Engineer: The target is an ABM domain-containing protein: MVAGNIKVRPDKREEFIALSQTFIEPSRSEPGCISYSFYEDETEANTFLFFEVWRNRLALDEHFQTPYFHEFVEKSPDLLAKPAEITIYKIAETQTL

The starting minibinder is: MKRKVRVADVDFSPREPSPDLIPLLLDLLDELAEDGDGPGLIHVRYEDEKGRSLGMVLFQRKDVIKIKFFNSPEEAERAAEEIKRELEEEQ

Predicted starting complex, target first:
Amino acid sequence: MVAGNIKVRPDKREEFIALSQTFIEPSRSEPGCISYSFYEDETEANTFLFFEVWRNRLALDEHFQTPYFHEFVEKSPDLLAKPAEITIYKIAETQTL
Amino acid sequence: MKRKVRVADVDFSPREPSPDLIPLLLDLLDELAEDGDGPGLIHVRYEDEKGRSLGMVLFQRKDVIKIKFFNSPEEAERAAEEIKRELEEEQ
């Protein structure tokens, strides 16, 4: 499971949202993608979460090698108000309730 | 006693041409995940394709790996020092 925590400069909000929307469907189409979601925090403007679930570490590595992940990393200094943070959680077990 | 955290410093700045960051990131994630032999924190200084001097910090905290991308090497250095101290205080 992967969480991408993002705080965007207020004047770059629309550019960031437009960019992020371009890689949702490509990410969901990757063979190793279990889920890929993009949210904004309703209580804190310009604060976003990418919530991602990948089959295994190899699948995540393949995602990191995509052109759209590379584009995100390259453009972040121009768009973000704070350092982007990626958190990788190793999940031992998953149950659907 | 506090455990010591081994820090790996990787400095690609200044560089021509800009480093290929993604293959580097993958290699560093593998180093960080090594049992007992890998660093607890990796601090990276690099230049991007636009020639900007940037920083990145990778660290492991229990079962969680964090990657932080900084807009300046100075911010990354300060963060690495703070995170190192926090990790050493965690028993």

Analyst: Every structure and binding outcome here comes from computation rather than experiment.

Engineer: The binder's Glu49 sits near the like-charged target Glu74, while its Arg52 touches Glu74's backbone and target Pro77 and Asp78. Is the E49P, R52Q mutant a weaker or stronger partner?

Analyst: Far weaker, the predictions say. Neither new residue keeps a steady contact, and the binder shifts. Losing the salt bridge to Asp78 may contribute, as may proline's rigidity.

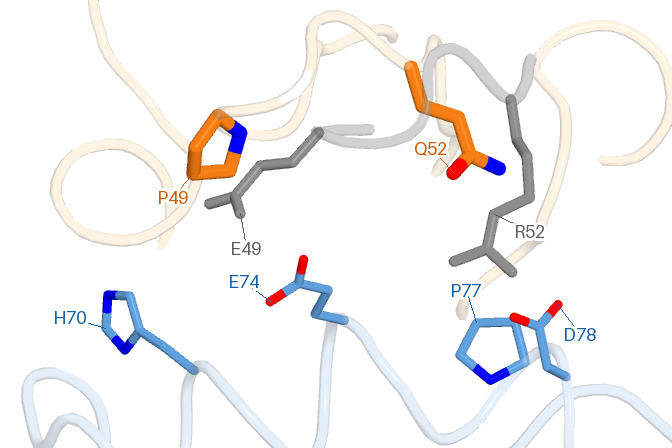
R52Q and E49P, with old side chains gray, new ones orange, and target Glu74, Pro77 and Asp78 blue. These views use one predicted model apiece and draw its polar contacts as dashes; the text follows the consensus of the predictions, so the two can differ.

Engineer: On binder strand 4, Ile67 pairs with target Ile86, and Phe69 rests against target Val73, Ala84 and Ile86. Do R52K, I67L and F69M weaken or strengthen binding?

Analyst: Neither; predicted binding is steady, so the start remains the working design. Met69 touches less, but the backbone pairing and the bridge to target Asp78 survive, probably because charge and hydrophobicity are conserved.

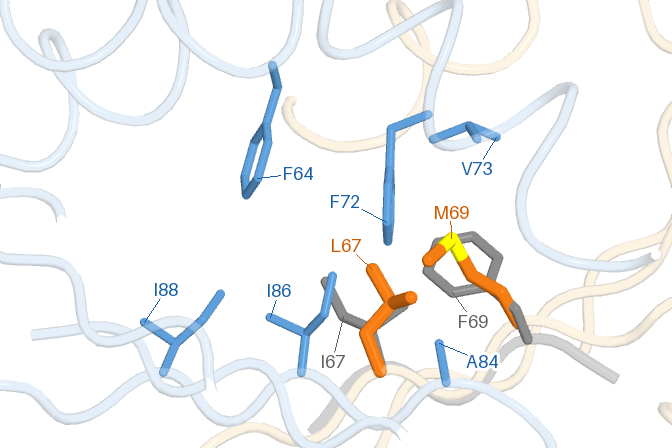
F69M and I67L beside target Val73, Ala84 and Ile86.

Engineer: Binder Leu54 leans on target Pro77. True or false: with L54F, plus I67H and F69H on the pairing strand, the binder no longer binds as well.

Analyst: True, it is predicted to bind far less well, with no reliable placement. Polar histidines may suit that hydrophobic surface poorly, though L54F could share the blame.

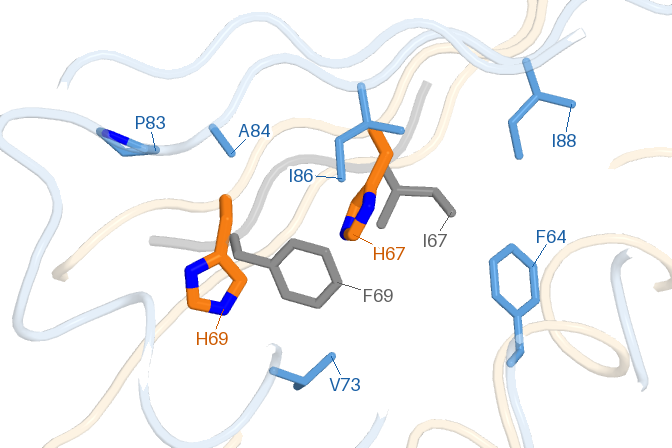
I67H and F69H near target Val73, Ala84 and Ile86.

Engineer: Binder Asp30 forms a salt bridge with target Arg57, and binder Asp63 grazes target Ile88 and Lys90. Explain whether the D30P, D63R, F69R mutant gains or loses affinity.

Analyst: It loses predicted affinity heavily, and no dependable arrangement emerges. Proline may disrupt helix 1, and Arg69 would bring charge to a nonpolar patch.

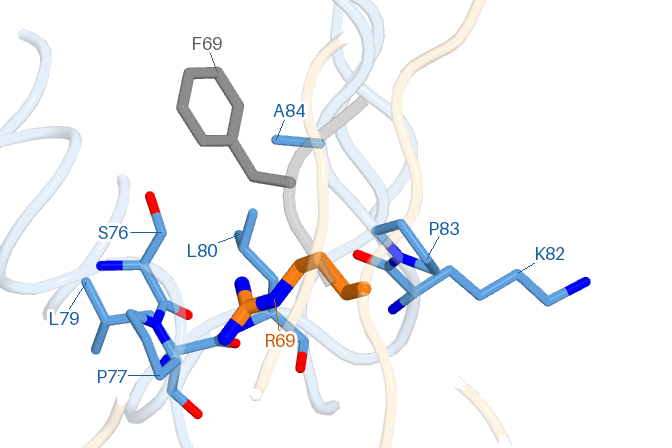
F69R overlaid on the earlier pose, near target Pro77, Leu80 and Ala84.

Engineer: Binder Ile22 nestles against target Phe64, Gln65 and Phe69. Does I22E, with I67P opposite target Ile86, make a weaker or stronger partner?

Analyst: Much weaker in the model, which cannot place it convincingly. Glutamate is costly to bury, and proline lacks the amide hydrogen used in strand pairing; either could be responsible.

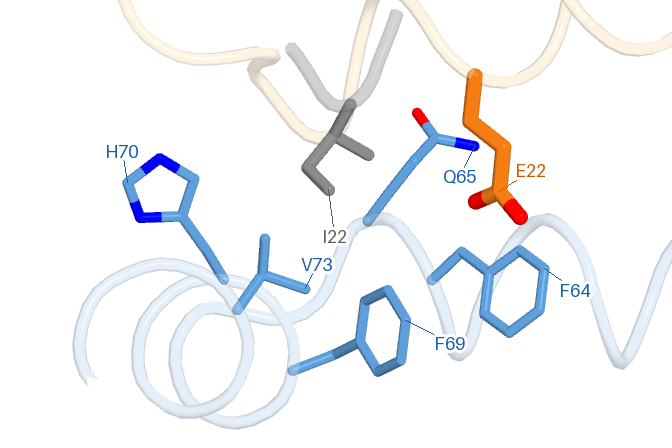
I22E overlaid on the earlier pose, near target Phe64, Gln65 and Phe69.

Engineer: Binder Lys66 bridges to target Glu85 and hydrogen-bonds to target Thr87. Does K66H, together with I22L, weaken or strengthen binding?

Analyst: It sharply weakens predicted binding, leaving no trustworthy contacts to inspect. Mostly neutral histidine may forfeit the salt bridge, but this mutant cannot separate the changes.

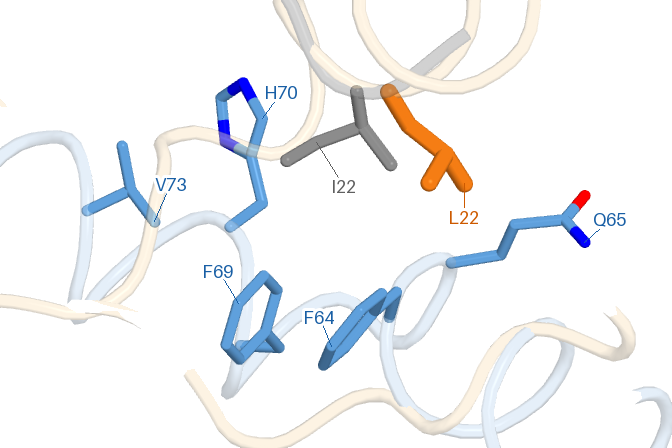
I22L overlaid on the earlier pose, near target Phe64, Gln65 and Phe69.

Engineer: The binder's Pro23 has no stable contact, while its Lys68 and Asn71 touch target Glu85 and Pro77, respectively. True or false: P23V, K68L and N71A leave it binding less well.

Analyst: False; it is predicted to bind better and becomes the working design. Val23 reaches target Asp61 and Gln65, Leu68 stays against Glu85, and Ala71 skims Pro77. Added helix packing plausibly helps, although no change is isolated.

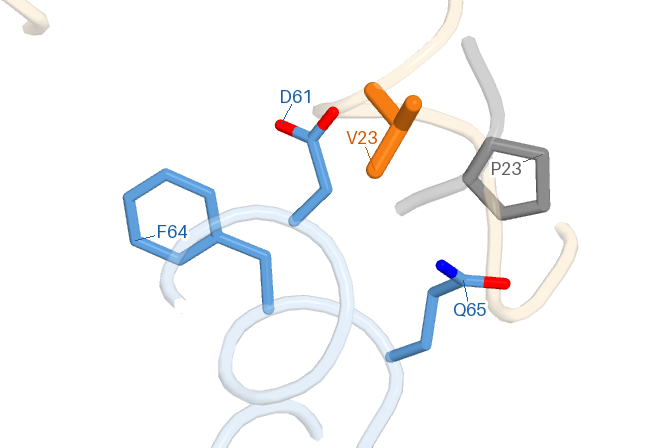
P23V near target Asp61 and Gln65, with the old binder overlaid on the new pose.

Engineer: Binder Leu54 still meets target Pro77, and binder Phe69 the patch around target Val73. Explain whether adding L54R and F69I gains or loses affinity.

Analyst: It gains predicted affinity, and both changes carry forward. Arg54 keeps Pro77 and adds a salt bridge to target Asp78, while Ile69 retains Val73 and the backbone bond to target Ala84. The extra charge pair may help, as may isoleucine's preference for strands.

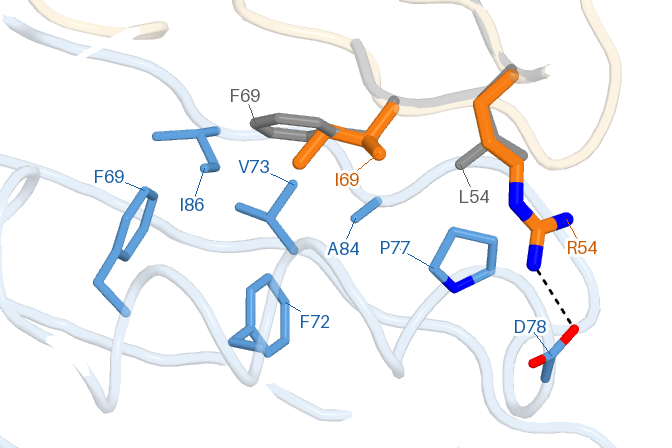
F69I and L54R beside target Val73, Pro77, Asp78 and Ala84.

Engineer: Now the binder's Ile22 touches target Phe64, its Glu49 touches target His70 and Glu74, and its Asp35 has no steady partner. Is the I22L, D35E, E49K mutant weaker or stronger?

Analyst: Neither, by prediction, so the working design stays. Leu22 meets target Phe64 and Phe69; Lys49 keeps Glu74 but loses His70. Leucine's acceptability here casts suspicion on K66H earlier, though the background differs.

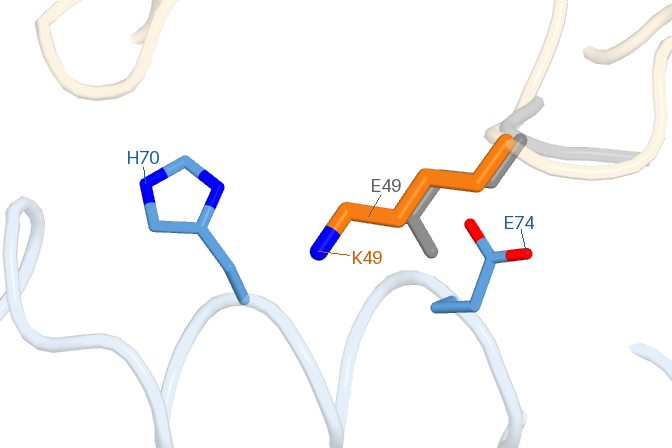
E49K beside target His70 and Glu74.

Engineer: Does E49K weaken or strengthen binding when combined with D30E, at the bridge to target Arg57?

Analyst: Neither; computed binding holds level. Glu30 preserves the bridge. Lys49 removes a repulsion with target Glu74 but gives up the hydrogen bond to target His70, perhaps an even trade.

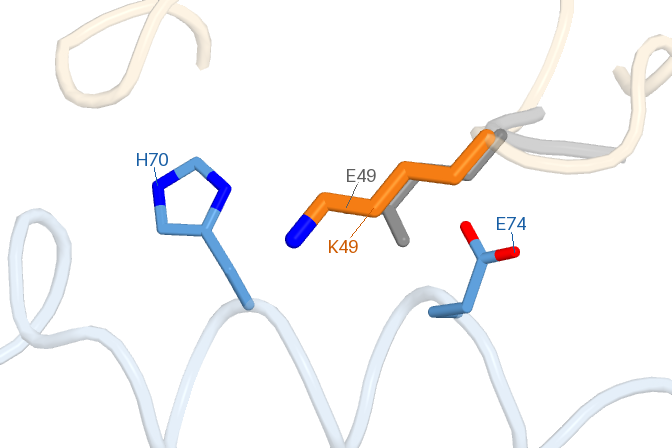
E49K with target His70 and Glu74.

Engineer: Binder Pro19 lies against target Gln65. True or false: with P19A and D30E, binding falls below the working design's.

Analyst: False; it is expected to bind about as well. Ala19 only brushes Gln65, while Glu30 bridges to target Arg57 and Lys90. The extra bridge brings no evident net benefit.

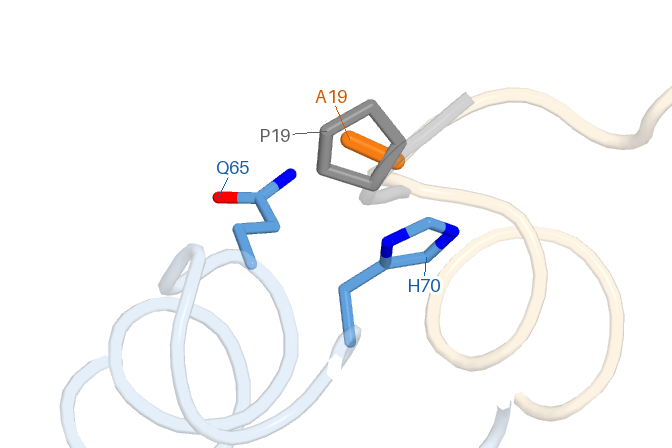
P19A near target Gln65 and His70.

Engineer: Binder Asp20 also touches target Gln65. Explain whether the P19A, D20G mutant gains or loses affinity.

Analyst: Neither; modelled affinity is conserved. Ala19 rests on Gln65 and Gly20 hardly reaches it, suggesting these loop side chains contribute little.

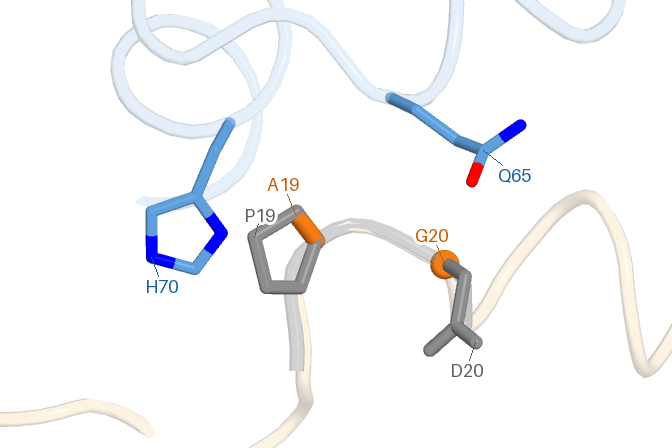
P19A and D20G near target Gln65 and His70.

Engineer: Binder Leu26 sits against target Arg57, Phe64 and Ile88, and binder Asp48 and Glu49 against target Glu74. Do L26H, D48E and E49D make a weaker or stronger partner?

Analyst: Weaker, as modelled. His26 hydrogen-bonds to target Arg57 and Asp61 but leaves Phe64 and Ile88. Asp49 loses its predecessor's hydrogen bonds, and both acids remain near Glu74. Lost hydrophobic packing is one likely cost.

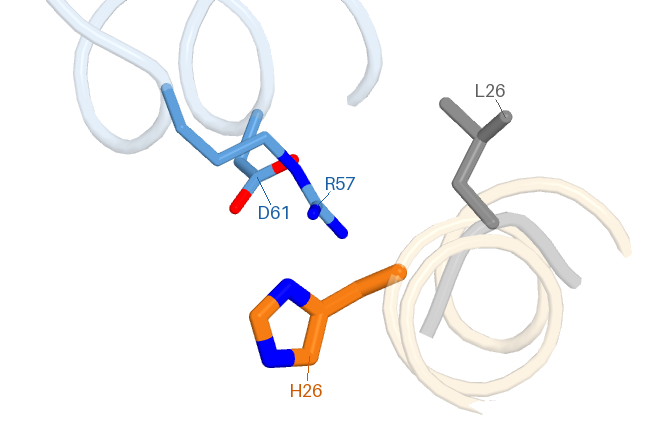
L26H near target Arg57 and Asp61, with the old binder overlaid on the new pose.

Engineer: Binder Val23 contacts target Asp61 and Gln65, and binder Arg54 contacts target Pro77 and Asp78. Do V23N and R54M weaken or strengthen binding?

Analyst: They weaken predicted binding. Asn23 bonds to Asp61's backbone but lets go of Gln65, and uncharged Met54 keeps only Pro77. Either the packing or the salt bridge could be missed.

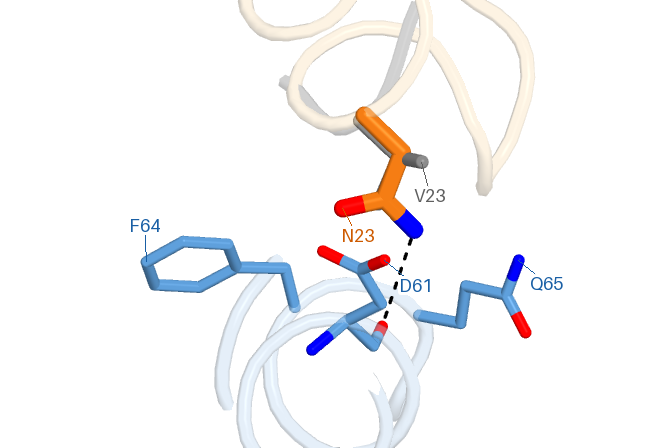
V23N beside target Asp61, Phe64 and Gln65.

Engineer: Binder Leu32 has no lasting target contact. True or false: L32M, with the loop changes P19A and E49K, reduces binding.

Analyst: False; predicted binding is about the same. Met32 stays unengaged, Ala19 touches target Gln65 and His70, and Lys49 keeps target Glu74. These positions seem tolerant.

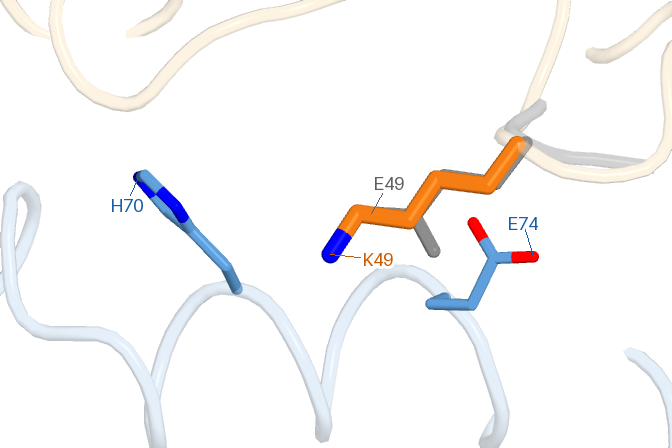
E49K near target His70 and Glu74.

Engineer: Binder Tyr46 grazes target Val73, and binder Phe70 covers target Pro83. Explain whether Y46L and F70I, with L26I facing target Ile88, gain or lose affinity.

Analyst: They lose predicted affinity. Ile26 keeps target Arg57 and Phe64 but misses Ile88, Leu46 has no steady contact, and Ile70 retains Pro83. Shape may matter as well as hydrophobicity, though any of these changes could be responsible.

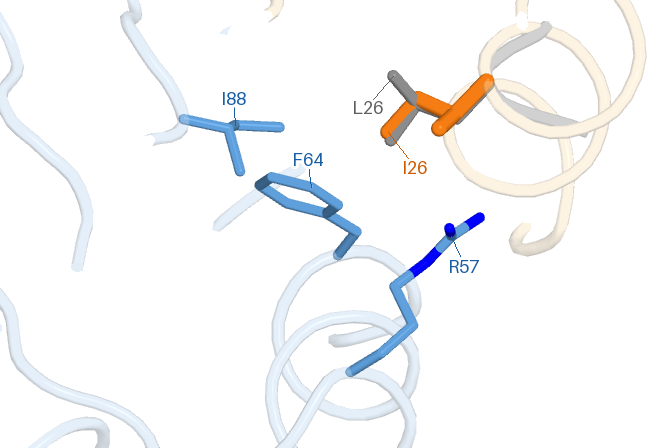
L26I beside target Arg57, Phe64 and Ile88.

Engineer: Which design comes out best overall?

Analyst: The one carrying P23V, L54R, K68L, F69I and N71A, predicted to bind far better than the start: MKRKVRVADVDFSPREPSPDLIVLLLDLLDELAEDGDGPGLIHVRYEDEKGRSRGMVLFQRKDVIKILIFASPEEAERAAEEIKRELEEEQ

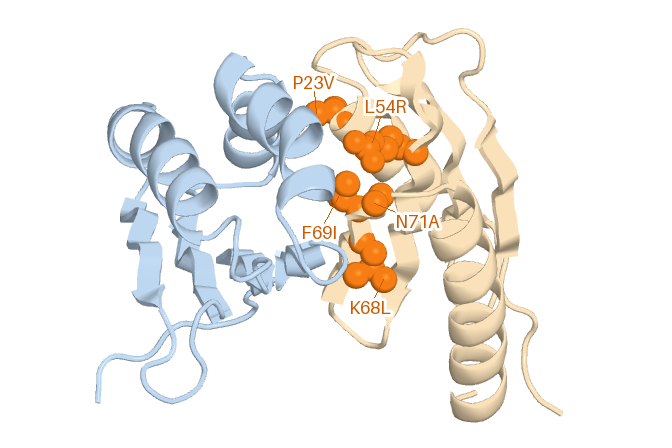
The final complex, with the target pale blue, the binder pale orange and changed side chains as orange spheres.

Engineer: What does this target want from a binder?

Analyst: The predictions favor a strand whose positions 65, 67 and 69 pair with the backbone of target Ile88, Ile86 and Ala84 and carry hydrophobic side chains, with Lys66 facing target Glu85. On the binder's helix, they favor nonpolar residues at 22, 23 and 26 around target Phe64, preferably leucine at 26, and an acid at 30 for target Arg57. Positive residues at binder positions 52 and 54 suit target Asp78.

Binder positions 19 and 20 look forgiving, and 49 accepts lysine. The predictions discourage polar or charged replacements at the hydrophobic contacts, proline at 30, 49 or 67, and giving up the bridges to Asp78. Because the changes come in groups, each preference remains an inference.